# Mutations in a minibinder against a Jeotgalicoccus GRAM domain-containing protein

The surface that the binder covers on this GRAM domain-containing protein from Jeotgalicoccus consists mostly of strands and loops, with hydrophobic side chains lying among charged ones. The binder, a helical protein of 76 residues, faces it with its second and third helices. All structures and binding effects described here are computed, not measured.

Target sequence: MRLNQGDIVRAGHAHMRRPMRGVEGPLYLTETALFHEGAVGPYIESVETIIDLKDIKEIKTKKSMGVIPDVIKIIMQNNDVFKFSVFKREDWIKAINQKREALSTPAEE

Starting binder sequence: SLFEEVVKLYKEAAKEVKPFNPEQAKELEEMLKEMKKLVKKYKGKPSLVKAIVRYYARQLFGILKVVKRLEELKKQ

Here is the predicted structure of the unmutated complex.
Amino acid sequence: MRLNQGDIVRAGHAHMRRPMRGVEGPLYLTETALFHEGAVGPYIESVETIIDLKDIKEIKTKKSMGVIPDVIKIIMQNNDVFKFSVFKREDWIKAINQKREALSTPAEE
Amino acid sequence: SLFEEVVKLYKEAAKEVKPFNPEQAKELEEMLKEMKKLVKKYKGKPSLVKAIVRYYARQLFGILKVVKRLEELKKQ
Repeated sequence: MRLNQGDIVRAGHAHMRRPMRGVEGPLYLTETALFHEGAVGPYIESVETIIDLKDIKEIKTKKSMGVIPDVIKIIMQNNDVFKFSVFKREDWIKAINQKREALSTPAEE
Repeated sequence: SLFEEVVKLYKEAAKEVKPFNPEQAKELEEMLKEMKKLVKKYKGKPSLVKAIVRYYARQLFGILKVVKRLEELKKQ
């Protein structure tokens, strides 16, 4: 995988939650995708996740421990779900949705 | 205390990051403010406060890796 700094619209740390075990690392937003460079523990497992923005159906939110407003729940068109804990999740959601709209061919009416 | 230690670490990290990523340094300052607000709100629940402070400590380490990763990308 290749990621240039010039392609990055937004970057930050994210904990990606998975059913068996979560992975931690940078989350990047580009013009077309979210990209997460996750790892489990002391480099036991490296997990790269690519989410094509055009495949996102819906974005919901949750609070960690019921109190920290940090979780973005990304629901894909095929109903797969990705959960990321990030700082300023509303800024992340806004940035993601702006790029999703840019990828859509707007109806000219 | 752990809270005071994490506060100090956030302030030091923001100062260290600011020269090459001022936007990230601003986010660290805002994260610290958010943590302090939550700790104040839940001070009657010490187990929850400890978990909150540990959460923010983990986020700090993650953010510092992001900054380091971007520097590594520049060297390629």

Each mutant is built on, and compared with, the best design so far, called the incumbent. Mutations are always in the binder.

## Tyrosine in place of Lys74

Predicted binding shows no clear change with tyrosine in place of Lys74. The lysine, on helix 3, lies against target Gln5, whereas the tyrosine packs on target Ala11 and hydrogen-bonds to its backbone. Binder Leu48 loses contact with target Met65, so gains and losses may cancel. The starting design remains the incumbent.

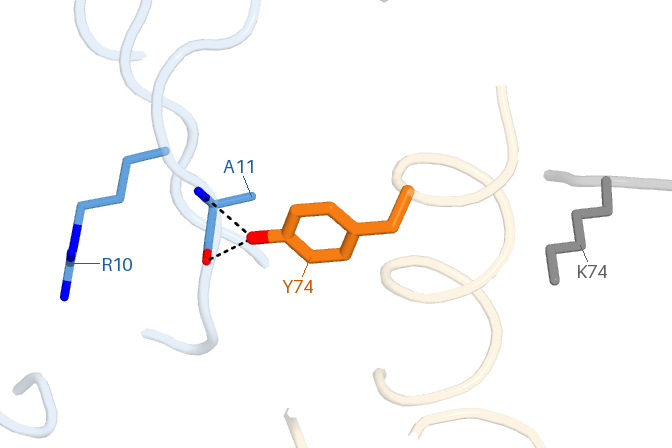
Tyrosine (orange) in place of Lys74 (gray) near target Arg10 and Ala11 (blue), with the old binder laid onto the new pose. Dashes in these pictures mark polar contacts in a single prediction; the discussion ignores those that don't recur across predictions.

## Aspartate in place of Glu30

Aspartate in place of Glu30 probably leaves the binder holding the target more tightly. The shorter acid, on helix 2, keeps the contact with target Phe87 and the salt bridge to target Lys88, and now also packs against that lysine. Binder Glu27 gains its own salt bridge to Lys88, and binder Gln24 hydrogen-bonds to the backbone of target Ala11, suggesting that the helix sits more snugly. This mutant becomes the incumbent.

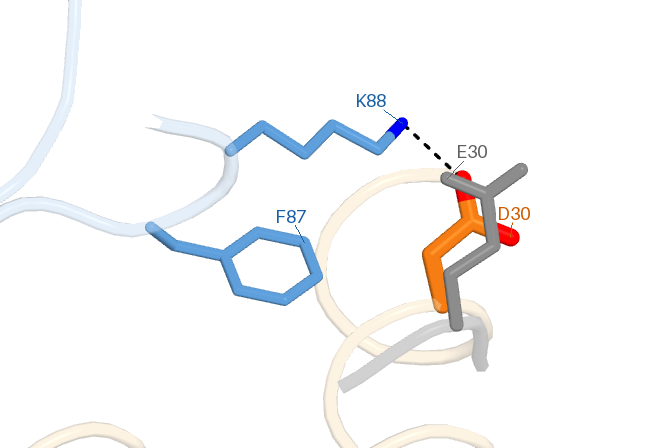
Aspartate in place of Glu30, with target Phe87 and Lys88.

## Aspartate, methionine and tyrosine in place of Glu27, Tyr55 and Arg69

This triple mutant's predicted affinity falls sharply. Asp27 still pairs with target Lys88 but no longer packs there or on target Phe87. On helix 3, Tyr55 packs on target Met65, Ile68 and Asp70 and hydrogen-bonds to the last; methionine retains only Ile68. Tyr69 exchanges the arginine's salt bridge with target Glu37 for packing on target Tyr28. Any of these losses could contribute, and the mutant is discarded.

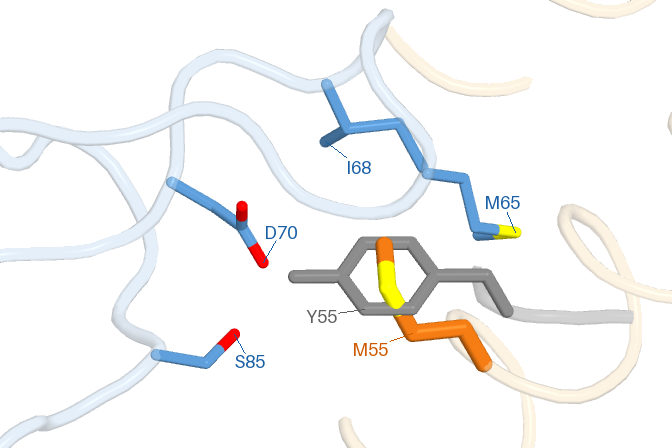
Methionine in place of Tyr55, with target Met65, Ile68, Asp70 and Ser85.

## Isoleucine in place of Leu70

The predicted effect of isoleucine in place of Leu70 is weaker binding. The leucine, on helix 3, touches both target Ala11 and Tyr28, while isoleucine reaches only Ala11. Binder Gln24 and Glu27 also lose their bonds to target Ala11 and Lys88. The two isomers are similarly hydrophobic, so the position of the branch seems to matter. Leu70 stays.

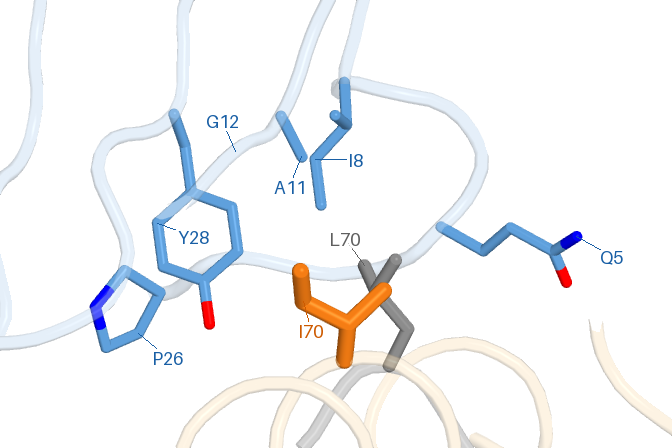
Isoleucine in place of Leu70, with target residues including Ala11 and Tyr28.

## Proline, histidine and valine in place of Ala51, Arg69 and Leu73

Together, these mutations probably leave the binder gripping much less tightly. Pro51 packs on target Met65, which alanine only grazes, but proline can distort a helix. His69 hydrogen-bonds to target Tyr28 while giving up the arginine's contacts with target Pro26 and Glu37. Val73 loses the leucine's packing on target Leu3 and Tyr28 and merely brushes target Ile8. The three effects cannot be separated, and none of the mutations is kept.

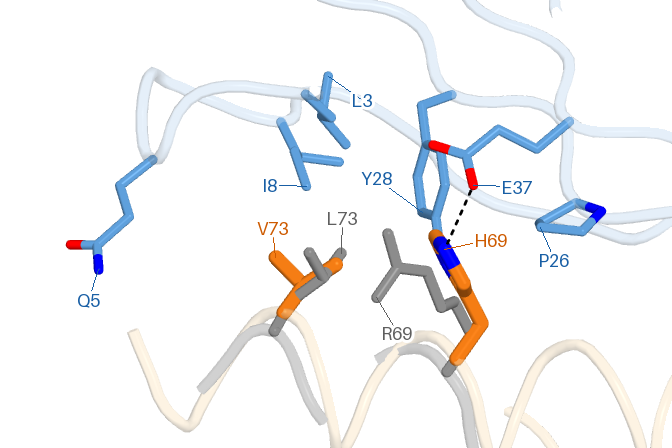
Histidine and valine in place of Arg69 and Leu73, with target residues including Leu3, Tyr28 and Glu37.

## Threonine in place of Ile63

The threonine mutant's computed affinity for the target increases. Ile63, on helix 3, packs against target His13, whereas threonine hardly touches it, and binder Ile52 loses contact with target Val67. A smaller, more polar residue may suit the histidine's surroundings, but the contacts do not explain the gain. Thr63 joins Asp30 in the incumbent.

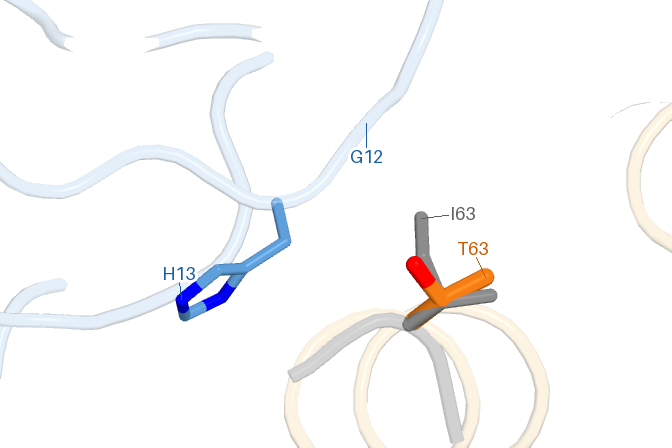
Threonine in place of Ile63, with target Gly12 and His13.

## Asparagine, glutamate and glutamate in place of Gln59, Gly62 and Arg69

For these three helix 3 mutations, the binding prediction moves downward. Asn59 gains a hydrogen bond to target His13. Glu62 packs on that histidine too, but brings a negative charge close to target Glu24. Glu69 turns the salt bridge with target Glu37 into another meeting of like charges. Repulsion plausibly outweighs the new contacts, and the incumbent stands.

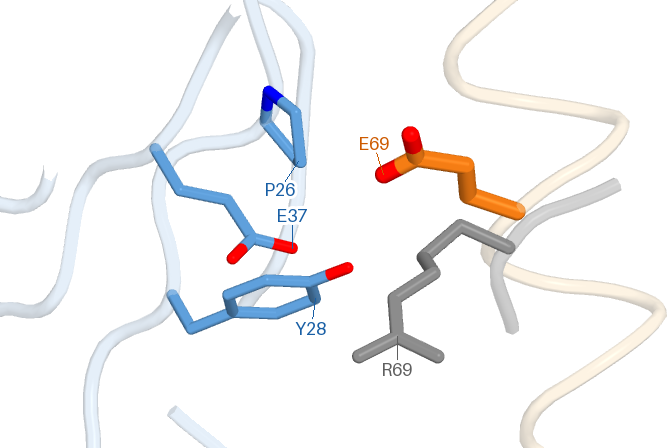
Glutamate in place of Arg69, with target Pro26, Tyr28 and Glu37.

## Tyrosine in place of Gln76

Tyrosine in place of Gln76 is expected to loosen binding. The glutamine, the binder's last residue, only skims target Leu3, and the tyrosine makes no lasting contact with the target. So small a difference does not readily account for the decline. Gln76 is retained.

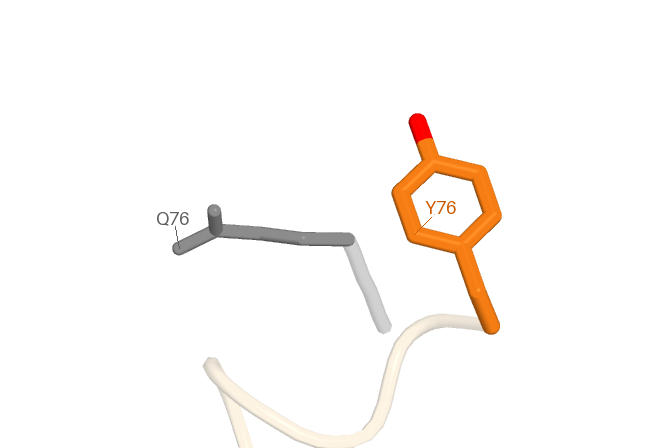
Tyrosine in place of Gln76, with the old binder laid onto the new pose and no target residue near enough to draw.

## Phenylalanine, leucine and glutamate in place of Tyr55, Tyr56 and Gln59

This mutant's modelled affinity decreases. Phe55 still packs on target Ile68 and Asp70, but loses target Met65 and, lacking a hydroxyl, the hydrogen bonds to target Asp70 and Ser85. Leu56 gives up a faint contact with Ile68, and Glu59 stays as marginal as the glutamine. Binder Arg58 gains a salt bridge to target Glu24, evidently without compensating. The missing hydroxyl is a plausible cause, though it is not tested alone. The mutant is set aside.

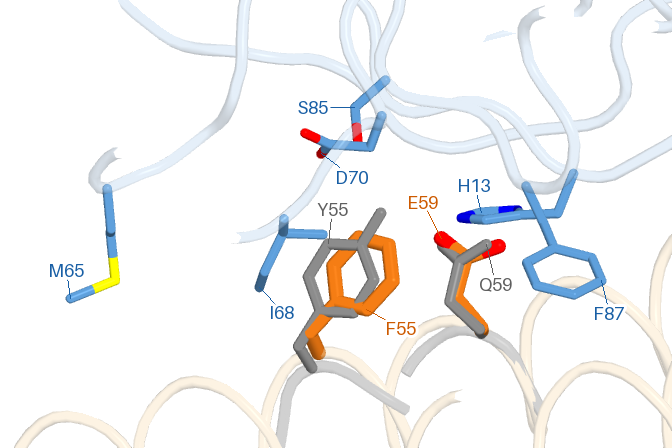
Phenylalanine and glutamate in place of Tyr55 and Gln59, with target residues including His13, Asp70 and Ser85.

## Tyrosine in place of Leu38

With tyrosine in place of Leu38, the binding prediction is essentially level. The leucine, on helix 2, lightly touches target Val67 and Ile68. The larger ring extends to target Pro69, but all its contacts remain glancing, which may be why it adds nothing. The incumbent keeps Leu38.

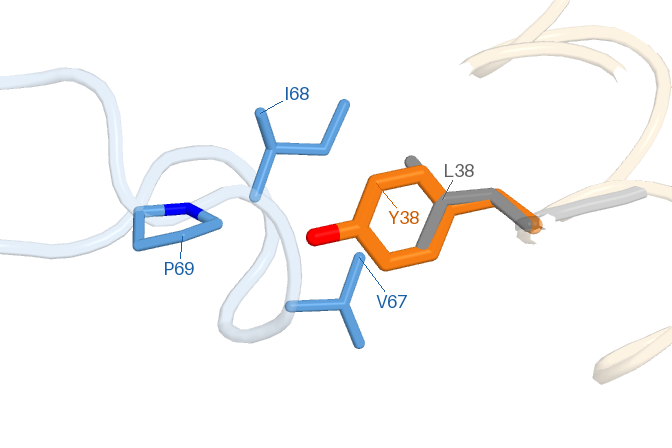
Tyrosine in place of Leu38, with target Val67, Ile68 and Pro69.

## Serine in place of Ala14

Serine in place of Ala14 probably leaves the binder attached about as tightly. The position lies on helix 1, and neither residue has a persistent contact with the target, so the added hydroxyl has no evident partner there. The mutation is not carried forward.

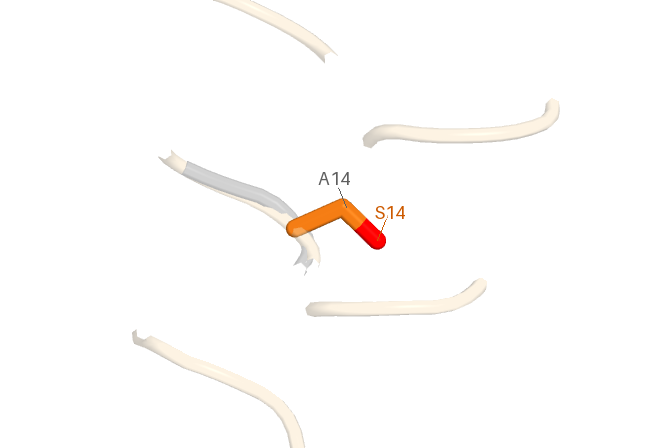
Serine in place of Ala14, with no target residue near enough to draw.

## Phenylalanine, phenylalanine and histidine in place of Leu38, Tyr55 and Leu70

Predicted affinity drops steeply in this mutant. Phe38 packs on target Val67, Ile68 and Pro69 more fully than leucine does. However, Phe55 again lacks the hydrogen bonds to target Asp70 and Ser85, and the more polar His70 leaves target Ala11 and Tyr28, just grazing target Gln5. Binder Gln24 and Glu27 lose the same bonds as in the Ile70 mutant. The losses at 55 and 70 may add up, and the incumbent is unchanged.

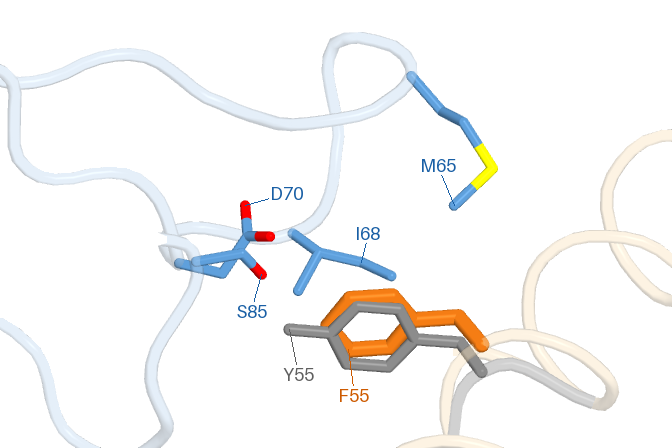
Phenylalanine in place of Tyr55, with target Met65, Ile68, Asp70 and Ser85.

## Isoleucine, arginine and isoleucine in place of Phe20, Lys65 and Leu73

The binding prediction for this combination moves upward. Position 20, on helix 1, stays clear of the target, and Arg65 adds only a light touch on target His13. Ile73 keeps the leucine's contacts with target Gln5 and Tyr28 and adds target Leu3, Asn4 and Ile8. This broader packing is the most visible explanation, although the mutation is not isolated. All three pass into the new incumbent.

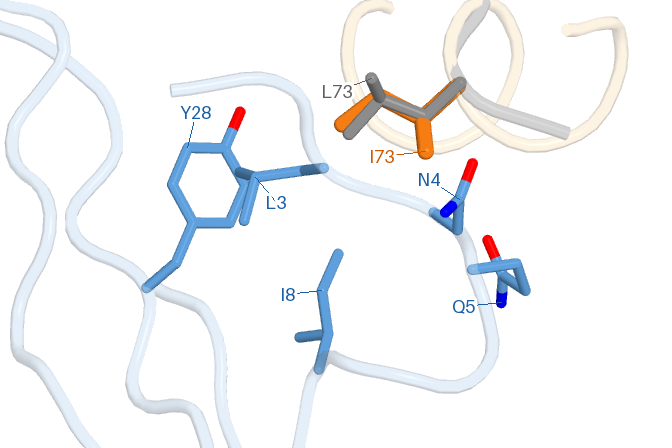
Isoleucine in place of Leu73, with target Leu3, Asn4, Gln5, Ile8 and Tyr28.

## Glutamate, leucine and glutamate in place of Gln24, Glu27 and Ile73

These mutations probably leave the binder far more loosely bound. Glu24 loses the hydrogen bond to the backbone of target Ala11. Leu27 packs on target Phe87 but cannot form the glutamate's salt bridges with target Arg10 and Lys88. Glu73 retains only a trace of contact with target Tyr28, consistent with a charge being unwelcome in that largely hydrophobic patch. With three sites disturbed at once, no single cause emerges. The mutant is dropped.

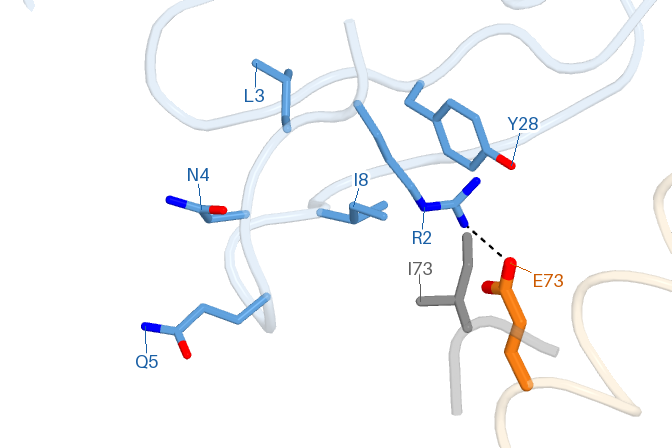
Glutamate in place of Ile73, with target residues including Leu3, Ile8 and Tyr28.

## Glutamate in place of Ala51

The glutamate mutant's predicted affinity is roughly maintained. Both residues pack on target Met65 from helix 3, and the acid finds no charged partner. The position appears to tolerate a longer side chain without profiting from it. Ala51 stays.

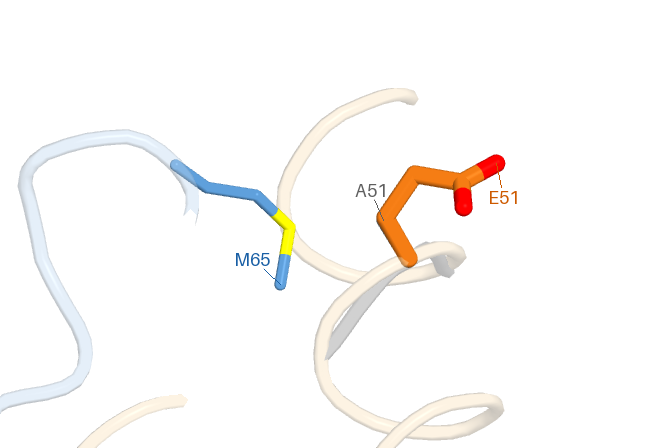
Glutamate in place of Ala51, with target Met65.

## Arginine in place of Lys74

Arginine in place of Lys74 has no appreciable effect on computed binding. It keeps the positive charge and packs on target Gln5, which the lysine now only brushes. As with tyrosine here, a new contact brings no evident benefit, so Lys74 remains.

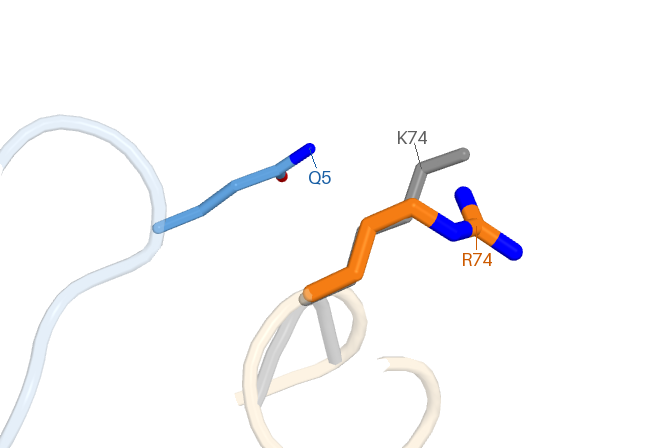
Arginine in place of Lys74, with target Gln5.

## Alanine in place of Glu34

Alanine in place of Glu34 probably leaves binding about as tight as before. Both residues pack on target Phe87 from helix 2, suggesting that this contact needs neither the charge nor the length of glutamate. The incumbent is retained.

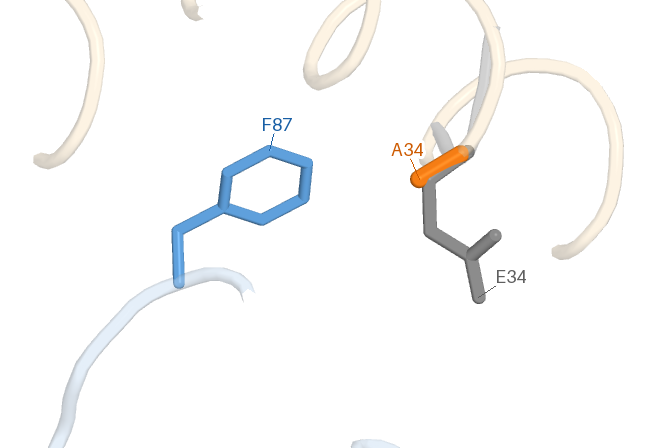
Alanine in place of Glu34, with target Phe87.

## The final design and what the target favors

The best design overall differs from the start by Ile20, Asp30, Thr63, Arg65 and Ile73. It is predicted to bind far better, and its interface is modelled with confidence.

Final binder sequence: SLFEEVVKLYKEAAKEVKPINPEQAKELEDMLKEMKKLVKKYKGKPSLVKAIVRYYARQLFGTLRVVKRLEEIKKQ

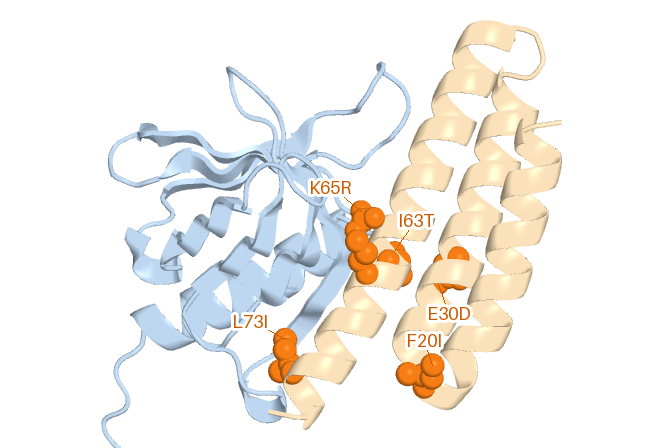
The final complex, with the target in pale blue, the binder in pale orange and side chains that differ from the start as orange spheres.

On binder helix 2, the predictions favor acids facing target Arg10 and Lys88: glutamate at 27 and the shorter aspartate at 30. Binder Gln24 supplies a hydrogen bond to the backbone of target Ala11, while binder Met31 and residue 34 cover target Phe87.

On helix 3, they favor tyrosine at 55, whose ring packs on target Met65 and Ile68 and whose hydroxyl can reach target Asp70 and Ser85, and arginine at 69, opposite target Glu37. Leucine at 70 and isoleucine at 73 provide hydrophobic packing around target Tyr28, and threonine is preferred to isoleucine at 63. The evidence is most direct at 30, 63 and 70, since the other preferences rest on combined mutations. Binder positions 14, 34, 38, 51 and 74 each tolerate at least one substitution.

The predictions argue against acids facing target Glu24 and Glu37, loss of the Tyr55 hydroxyl, isoleucine or histidine at 70, valine or glutamate at 73, and tyrosine at 76. Proline within helix 3 is also suspect, although it appears only alongside other mutations.